# Review of a minibinder against a halobacterial RelE/ParE family toxin

The starting design was a helical minibinder of 94 residues, set with its first two helices against a largely helical face of a type II toxin-antitoxin system RelE/ParE family toxin from Halobacteria. All structures and binding effects here are model predictions, and experiments might show otherwise.

Target sequence: MAETEYSERAADWLRDAEPDVQEQVMKRIEQAQDFPDHFLDRPRGSEYYKLRAGDYRAIIDWQRSRDPEVLFVREIDHRSTIYD

Starting binder sequence: NKKLTLKESAKLAKRVSSRLTYLGENNLQGKVTEEDMEYIQQIFKMAIKKVKELESDDSKLAKEIRSLYTATMKKVFPALTKDQRERLLKYLAQ

In silico complex, binder last:
Amino acid sequence: MAETEYSERAADWLRDAEPDVQEQVMKRIEQAQDFPDHFLDRPRGSEYYKLRAGDYRAIIDWQRSRDPEVLFVREIDHRSTIYD
Amino acid sequence: NKKLTLKESAKLAKRVSSRLTYLGENNLQGKVTEEDMEYIQQIFKMAIKKVKELESDDSKLAKEIRSLYTATMKKVFPALTKDQRERLLKYLAQ
């Protein structure tokens, strides 16, 4: 089982987002905590994992060496960003 | 790929069963997204596997886990639409 932590940047993004967007993204991150192997995707050549949440994407450092493991949310962006 | 202890498995069972119950209720309102459906599929897959894994374990905690998953799946499966149930069964048959 994993827990979630947010970078200052990701926390600020969530605070500034519309309430329905904040709820959607946070719900999806909570779902990924239960099944990180299934929902997190690591693009070829990336150090970090991606989590898709509707029109948004979270960039996650999955810190597997910690106990409990931590999904560290580094950034959240709109999916239309080209730089996958 | 760390295996969960029985106590950790019970904590997970309580958490995901609560979420599955809310998703079943939300589905009657049309509020279940494609991403929610993927999560439901993972819960059912894990729940079925865990119930079978624990079927011969008579400890109180193992019985609690099996009972919770079984009751939750029985409650939620009929709350899915026909199409959702067919997709779920196909996924589980893989």
């Amino acid at each position: 089982m994993a827990e979630t932590e947010y970078s200052e940047r990701a926390a600020d993004w969530l605070r500034d987002a519309e309430p329905d967007v904040q709820e959607q993204v946070m719900k999806r991150i909570e779902q990924a905590q239960d099944f990180p192997d299934h929902f997190l995707d690591r693009p070829r050549g990336s150090e970090y994992y991606k989590l898709r949440a509707g029109d948004y994407r979270a960039i996650i450092d999955w810190q597997r060496s910690r106990d409990p493991e931590v999904l560290f949310v580094r950034e959240i962006d709109h999916r239309s960003t080209i730089y996958d | 790929n760390k295996k969960l202890t029985l106590k950790e498995s019970a904590k997970l069972a309580k958490r995901v069963s609560s979420r599955l119950t809310y998703l079943g209720e939300n589905n009657l309102q049309g509020k279940v997204t494609e991403e929610d459906m993927e999560y439901i599929q993972q819960i059912f897959k894990m729940a079925i596997k865990k119930v079978k894994e624990l079927e011969s374990d008579d400890s109180k905690l193992a019985k609690e886990i099996r009972s919770l998953y079984t009751a939750t799946m029985k409650k939620v499966f009929p709350a899915l639409t026909k199409d959702q149930r067919e997709r779920l069964l196909k996924y589980l048959a893989q």

On binder helix 1, K11, L12, R15, V16 and R19 covered target M1, E30 and D34. On helix 2, the acidic E35, D36 and E38 faced target K27 and R28, while Y39, Q42, I43 and M46 gathered around target F35, part of an aromatic patch with H38 and F39.

## D36Q

Binder D36, on helix 2, formed a salt bridge with target K27 and a hydrogen bond with Q31. With glutamine in its place, predicted affinity was far lower than for the starting design. The variant could not be placed reliably on the target, so its contacts were unknown, but losing the charge opposite the lysine was a plausible cause.

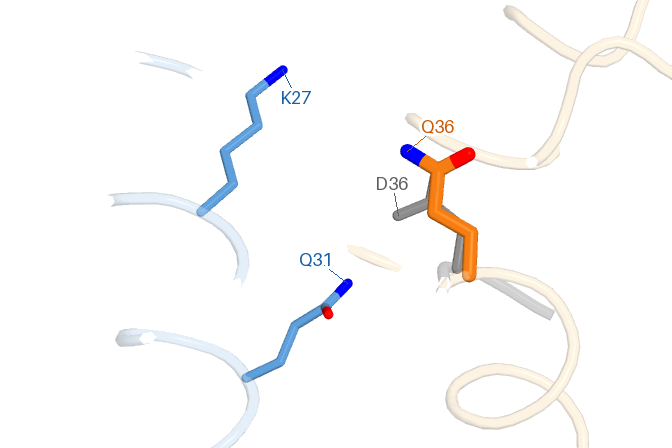
D36Q is shown with target K27 and Q31, with the old side chain in gray, the new one in orange and target residues in blue. Here and below, any dashes link polar atoms that lie close in one sampled model; the discussion ignores those that don't recur across predictions.

## E38M

Methionine replaced binder E38, a helix 2 residue that paired with target R28 and rested against F39. The modelled interface deteriorated. M38 still reached target F39 but could form no salt bridge, suggesting that nonpolar contact did not make up for the lost charge pair.

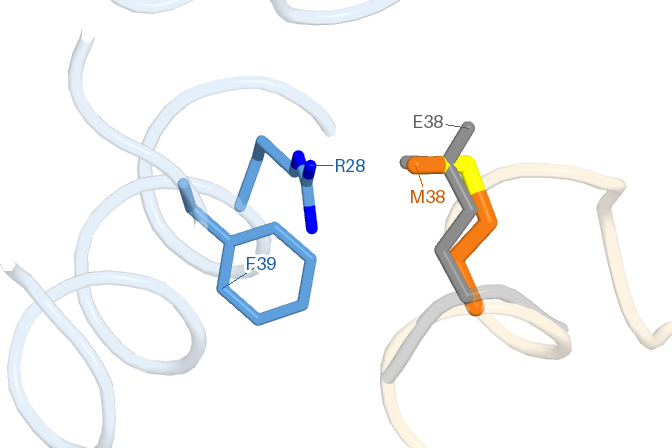
E38M is shown beside target R28 and F39.

## Y39S

Binder Y39, on helix 2, lay among target Q31, D34, F35 and F39 and hydrogen-bonded to D34. Mutating it to serine decreased predicted affinity sharply, and no dependable binding pose emerged. Serine keeps a hydroxyl, but it probably lacked both the reach and the broad packing surface of tyrosine.

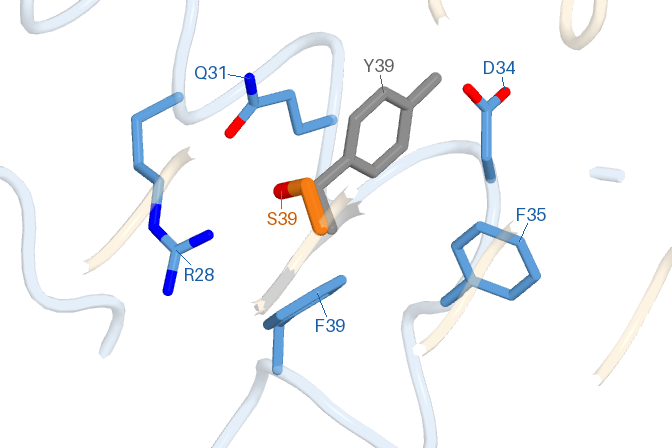
Y39S is laid onto the earlier design's pose, with target R28, Q31, D34, F35 and F39.

## Y39H

Histidine put a smaller aromatic ring where binder Y39 had met target Q31, D34, F35 and F39. This variant was far inferior by the score, and its position on the target was uncertain. A ring alone seemed insufficient, perhaps because histidine could not both fill the site and reach target D34. The starting design remained the current lead.

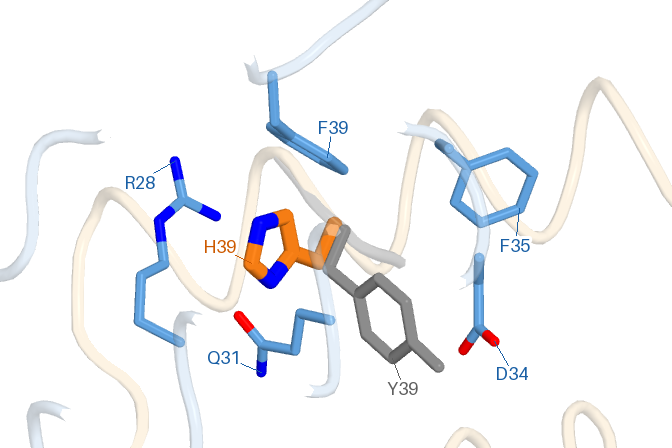
Y39H is superimposed on the earlier design's pose, with target R28, Q31, D34, F35 and F39.

## Y91T

On binder helix 4, Y91 only grazed target H38. When it became threonine, predicted affinity increased, and this variant became the current lead. T91 made no persistent contact with the target, so the contacts did not explain the gain.

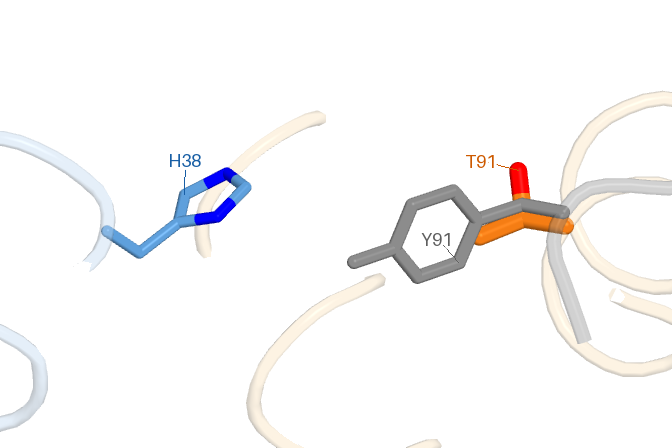
Y91T is shown near target H38.

## Q42Y

Binder Q42, on helix 2, lay against target F35, H38 and F39 and was mutated to tyrosine. The modelled interface improved, and Q42Y was carried forward with Y91T.

Y42 met the same residues, probably with a flat ring better suited to their aromatic surfaces than a flexible amide. Elsewhere, binder L12 reached target F35, and binder R15 gained a hydrogen bond to the target A2 backbone and a salt bridge with E3. Binder E35 lost its salt bridge to target R28, while binder E38 and Y39 stopped packing against target F39 and D34, respectively.

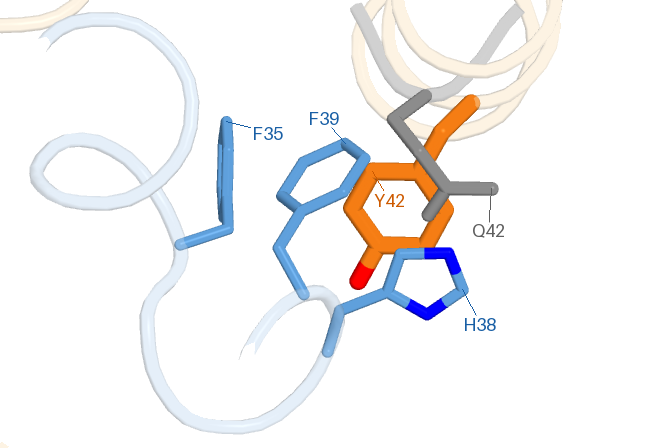
Q42Y is shown against target F35, H38 and F39.

## L12M

In the current lead, L12 on helix 1 touched target M1, D34 and F35. Exchanging it for methionine was expected to hurt binding, and leucine stayed. M12 kept the same partners, leaving the cause unclear, although a more flexible side chain may have cost more to hold in place.

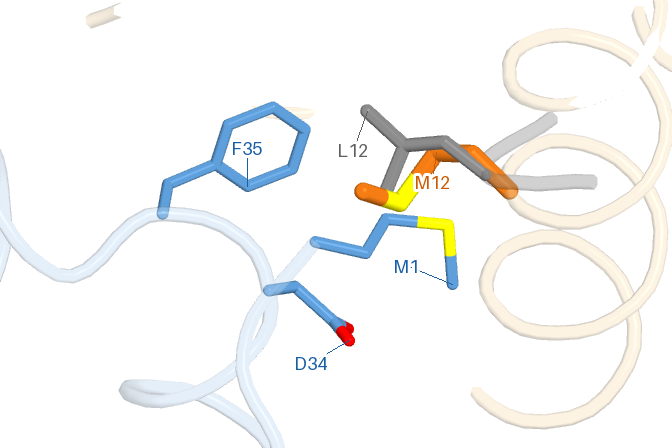
L12M is shown with target M1, D34 and F35.

## D36S

Serine was substituted for binder D36, the partner of target K27 and Q31. Predicted affinity fell far below that of the current lead. S36 preserved the hydrogen bond to Q31 but lost the salt bridge, and binder Y22 came to rest against target K27. The hydrogen bond was apparently not enough without the negative charge.

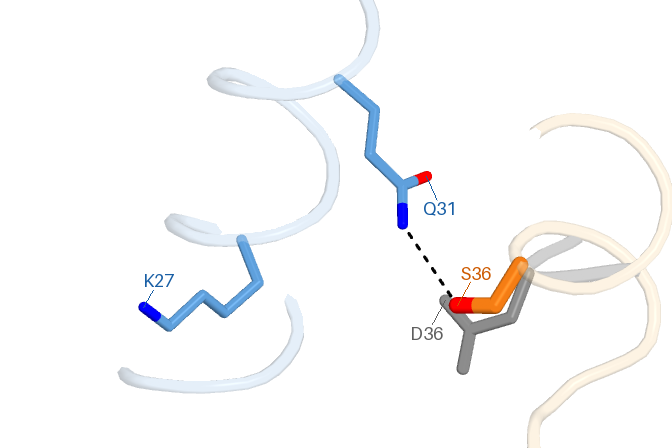
D36S is shown with target K27 and Q31.

## I43A

Binder I43, on helix 2, leaned on target F35 and was shortened to alanine. The variant was superior by the score and became the current lead, now carrying Q42Y/I43A/Y91T.

A43 hardly reached target F35, but binder V16 now contacted that ring while L12 withdrew from it. Binder R19 shifted its packing from target D34 to Q31, and binder E35 recovered its salt bridge with target R28. Removing bulk may have let both helices settle more comfortably around the phenylalanine.

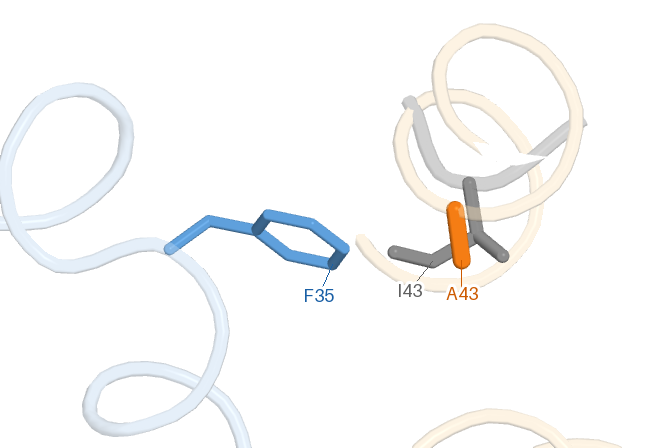
I43A is shown next to target F35.

## E35D

Binder E35, on helix 2, touched target R28 and A53, formed a salt bridge with R28 and hydrogen-bonded to the G54 backbone. Shortening it to aspartate left predicted affinity about the same, and the mutation was not kept.

D35 still engaged target R28 and G54, and both it and binder E38 formed salt bridges with target R52. Contact with target A53 disappeared, as did the hold of binder R15 on target Q33. These gains and losses may have cancelled.

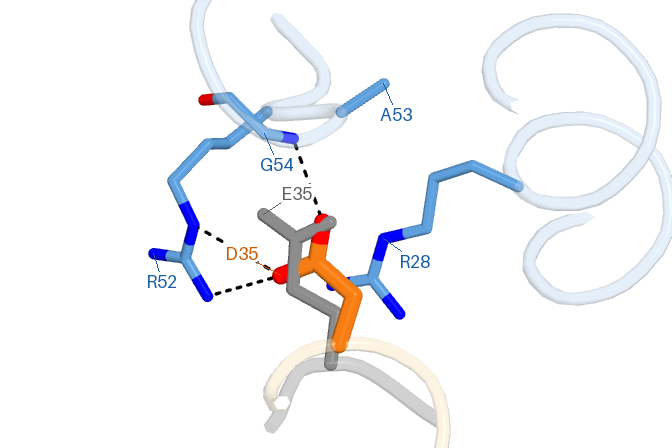
E35D is shown among target R28, R52, A53 and G54.

## N1Q

At the binder's amino terminus, the loop residue N1 brushed target D37 and R64. A glutamine there was level with the current lead by the score and was not adopted. Q1 had no lasting target contact, consistent with a terminus that contributed little.

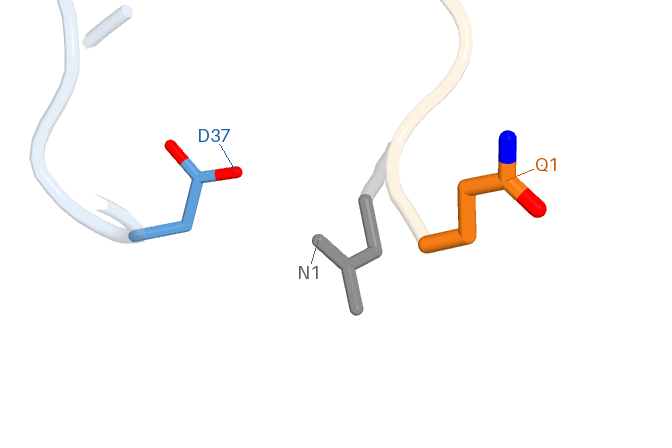
N1Q is shown near target D37.

## M46Q

Glutamine replaced binder M46, which sat against target F35 from farther along helix 2. The modelled interface was essentially as good as before, and methionine stayed. Q46 also lay against F35, suggesting that this position could accept a polar side chain of similar length.

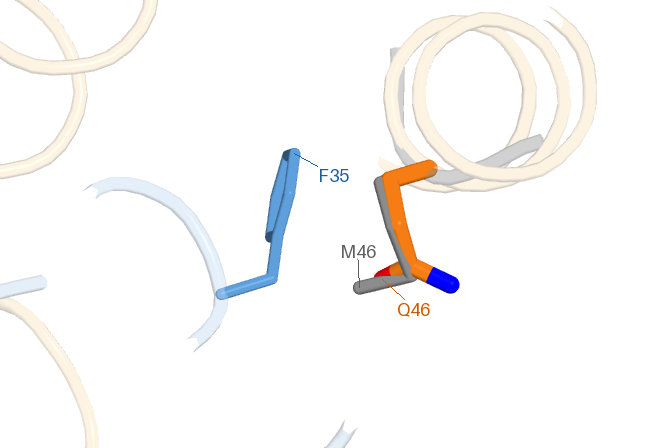
M46Q is shown beside target F35.

## Y42S

Binder Y42, spanning target F35, H38 and F39, was cut back to serine. This was expected to hurt binding severely. S42 touched F35 and hydrogen-bonded to H38 but no longer reached F39. Binder A43 gained contact with target F35 as V16 lost it, and binder R15 let go of target Q33. Together with the glutamine comparison, this suggested that covering the aromatic patch mattered more than hydrogen bonding to it.

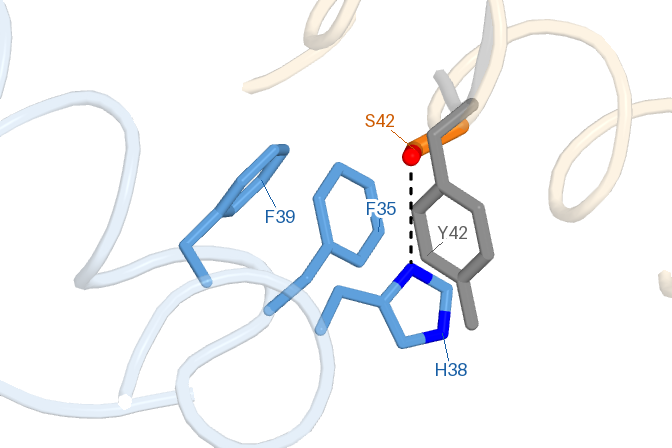
Y42S is shown with target F35, H38 and F39.

## Y39R

Arginine took the place of binder Y39, which in the current lead contacted target Q31, D34, F35 and F39. The modelled interface deteriorated badly, with no trustworthy bound arrangement. Arginine could in principle pair with target D34, but like serine and histidine it probably failed to reproduce tyrosine's fit. Its charge may also have been unwelcome near target K27 and R28.

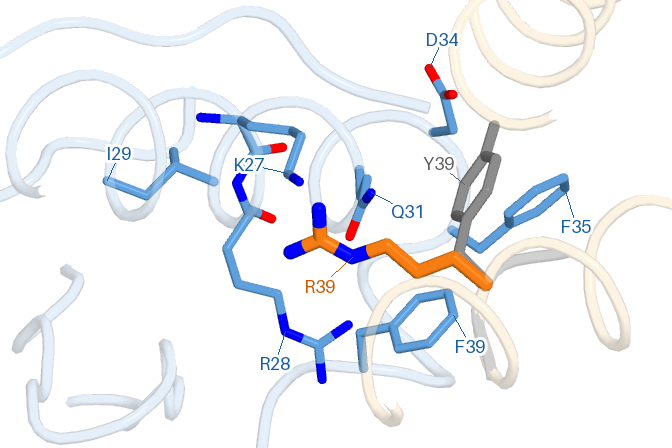
Y39R is laid onto the earlier design's pose, with target K27, R28, I29, Q31, D34, F35 and F39.

## K2R

Binder K2, in the amino-terminal loop, formed a salt bridge with target D67. Predicted affinity hardly changed when it became arginine, and lysine was retained. R2 lost that pairing and only skimmed target E69, so this peripheral salt bridge was probably worth little.

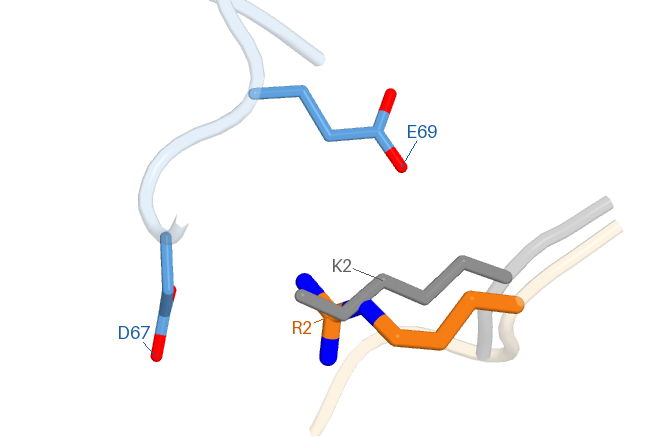
K2R is shown with target D67 and E69.

## A43L

Leucine added bulk at binder A43, which was in only marginal contact with target F35. Predicted affinity decreased steeply, and no convincing pose was found. With alanine ahead of both isoleucine and leucine, crowding near F35 was the likeliest explanation.

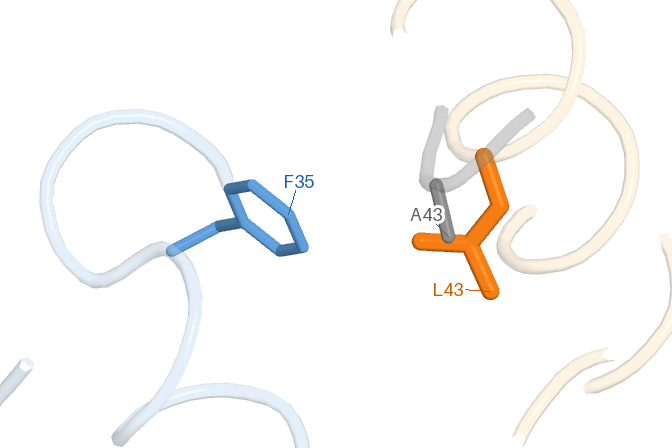
A43L is shown next to target F35.

## L28K

Binder L28, on helix 1, had no consistent contact with the target and was mutated to lysine. The change was expected neither to help nor to hurt and was not carried forward. K28 also stayed clear of the target, which probably explained the tolerance for a charge.

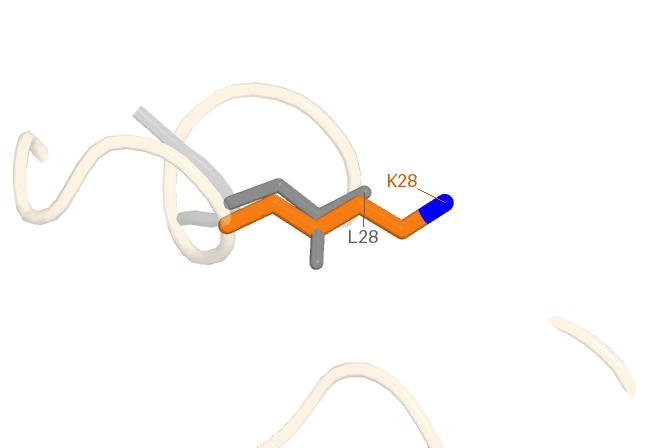
L28K is shown with no target residue close enough to be drawn.

## D36T

Threonine, small and branched, replaced binder D36 opposite target K27 and Q31. The variant was inferior to the current lead by the score. T36 hydrogen-bonded to Q31 but made no salt bridge with K27, again pointing to the missing charge. Binder E35 also lost its salt bridge with target R28, and binder R15 its packing against target Q33.

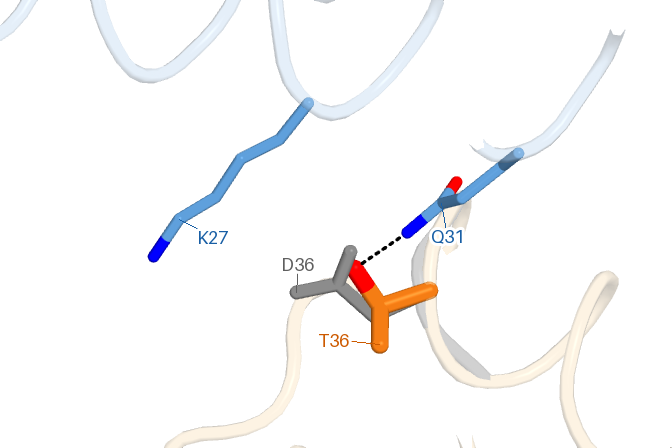
D36T is shown with target K27 and Q31.

## D36H

Binder D36, still paired with target K27 and Q31, was changed to histidine. Predicted affinity was lower, and aspartate stayed. H36 made only glancing contact with Q31, and binder E35 and R15 suffered the same losses as with threonine. Every replacement at this position removed the negative charge, which likely explained their shared direction, though not the differing sizes of the penalties.

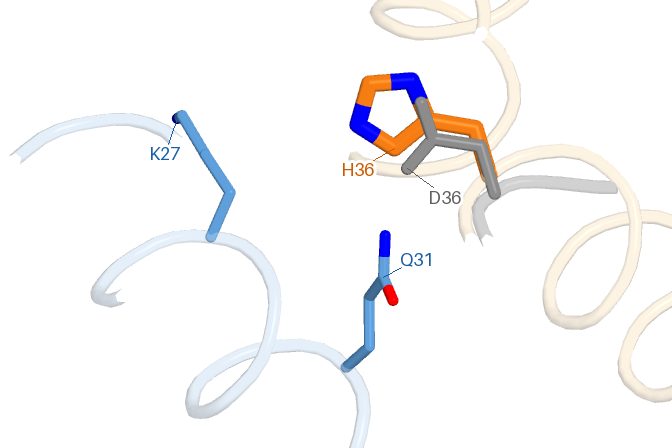
D36H is shown with target K27 and Q31.

## Q42Y/I43A/Y91T

The best design overall carried Q42Y/I43A/Y91T. Its predicted affinity was far higher than that of the starting design, and its interface was modelled with confidence.

Final binder sequence: NKKLTLKESAKLAKRVSSRLTYLGENNLQGKVTEEDMEYIQYAFKMAIKKVKELESDDSKLAKEIRSLYTATMKKVFPALTKDQRERLLKTLAQ

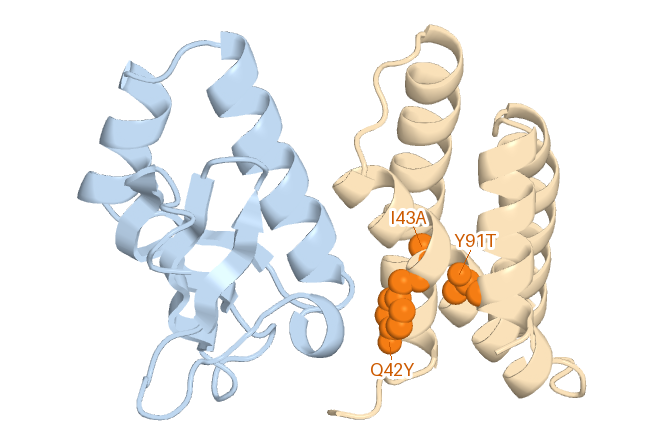
The whole final complex is shown with the target in pale blue, the binder in pale orange and the side chains of Q42Y/I43A/Y91T as orange spheres.

## What this target wants from a binder

The predictions favored a helix that covered the target's aromatic patch of F35, H38 and F39 with tyrosines. Binder Y39 combined ring packing with a hydrogen bond to target D34, and serine, histidine and arginine were all very poor substitutes. At binder position 42, tyrosine outranked glutamine and, by a wide margin, serine. Neighboring position 43 did best when small, with alanine ahead of isoleucine and far ahead of leucine.

They also favored acids opposite the target's basic residues: aspartate at binder position 36 for target K27, and either glutamate or aspartate at position 35 for target R28. Glutamate outranked methionine at binder position 38 in the starting design. On binder helix 1, leucine was preferred to methionine at position 12, while R15 and R19 paired with the target's acidic E3, E30 and D34, although neither arginine was varied.

Binder positions 1, 2, 28 and 46 tolerated the mutations tried, and threonine was preferred to tyrosine at 91 for no evident reason. The changes to avoid, by these predictions, were neutralizing binder D36, replacing Y39, shrinking Y42 and adding bulk at position 43.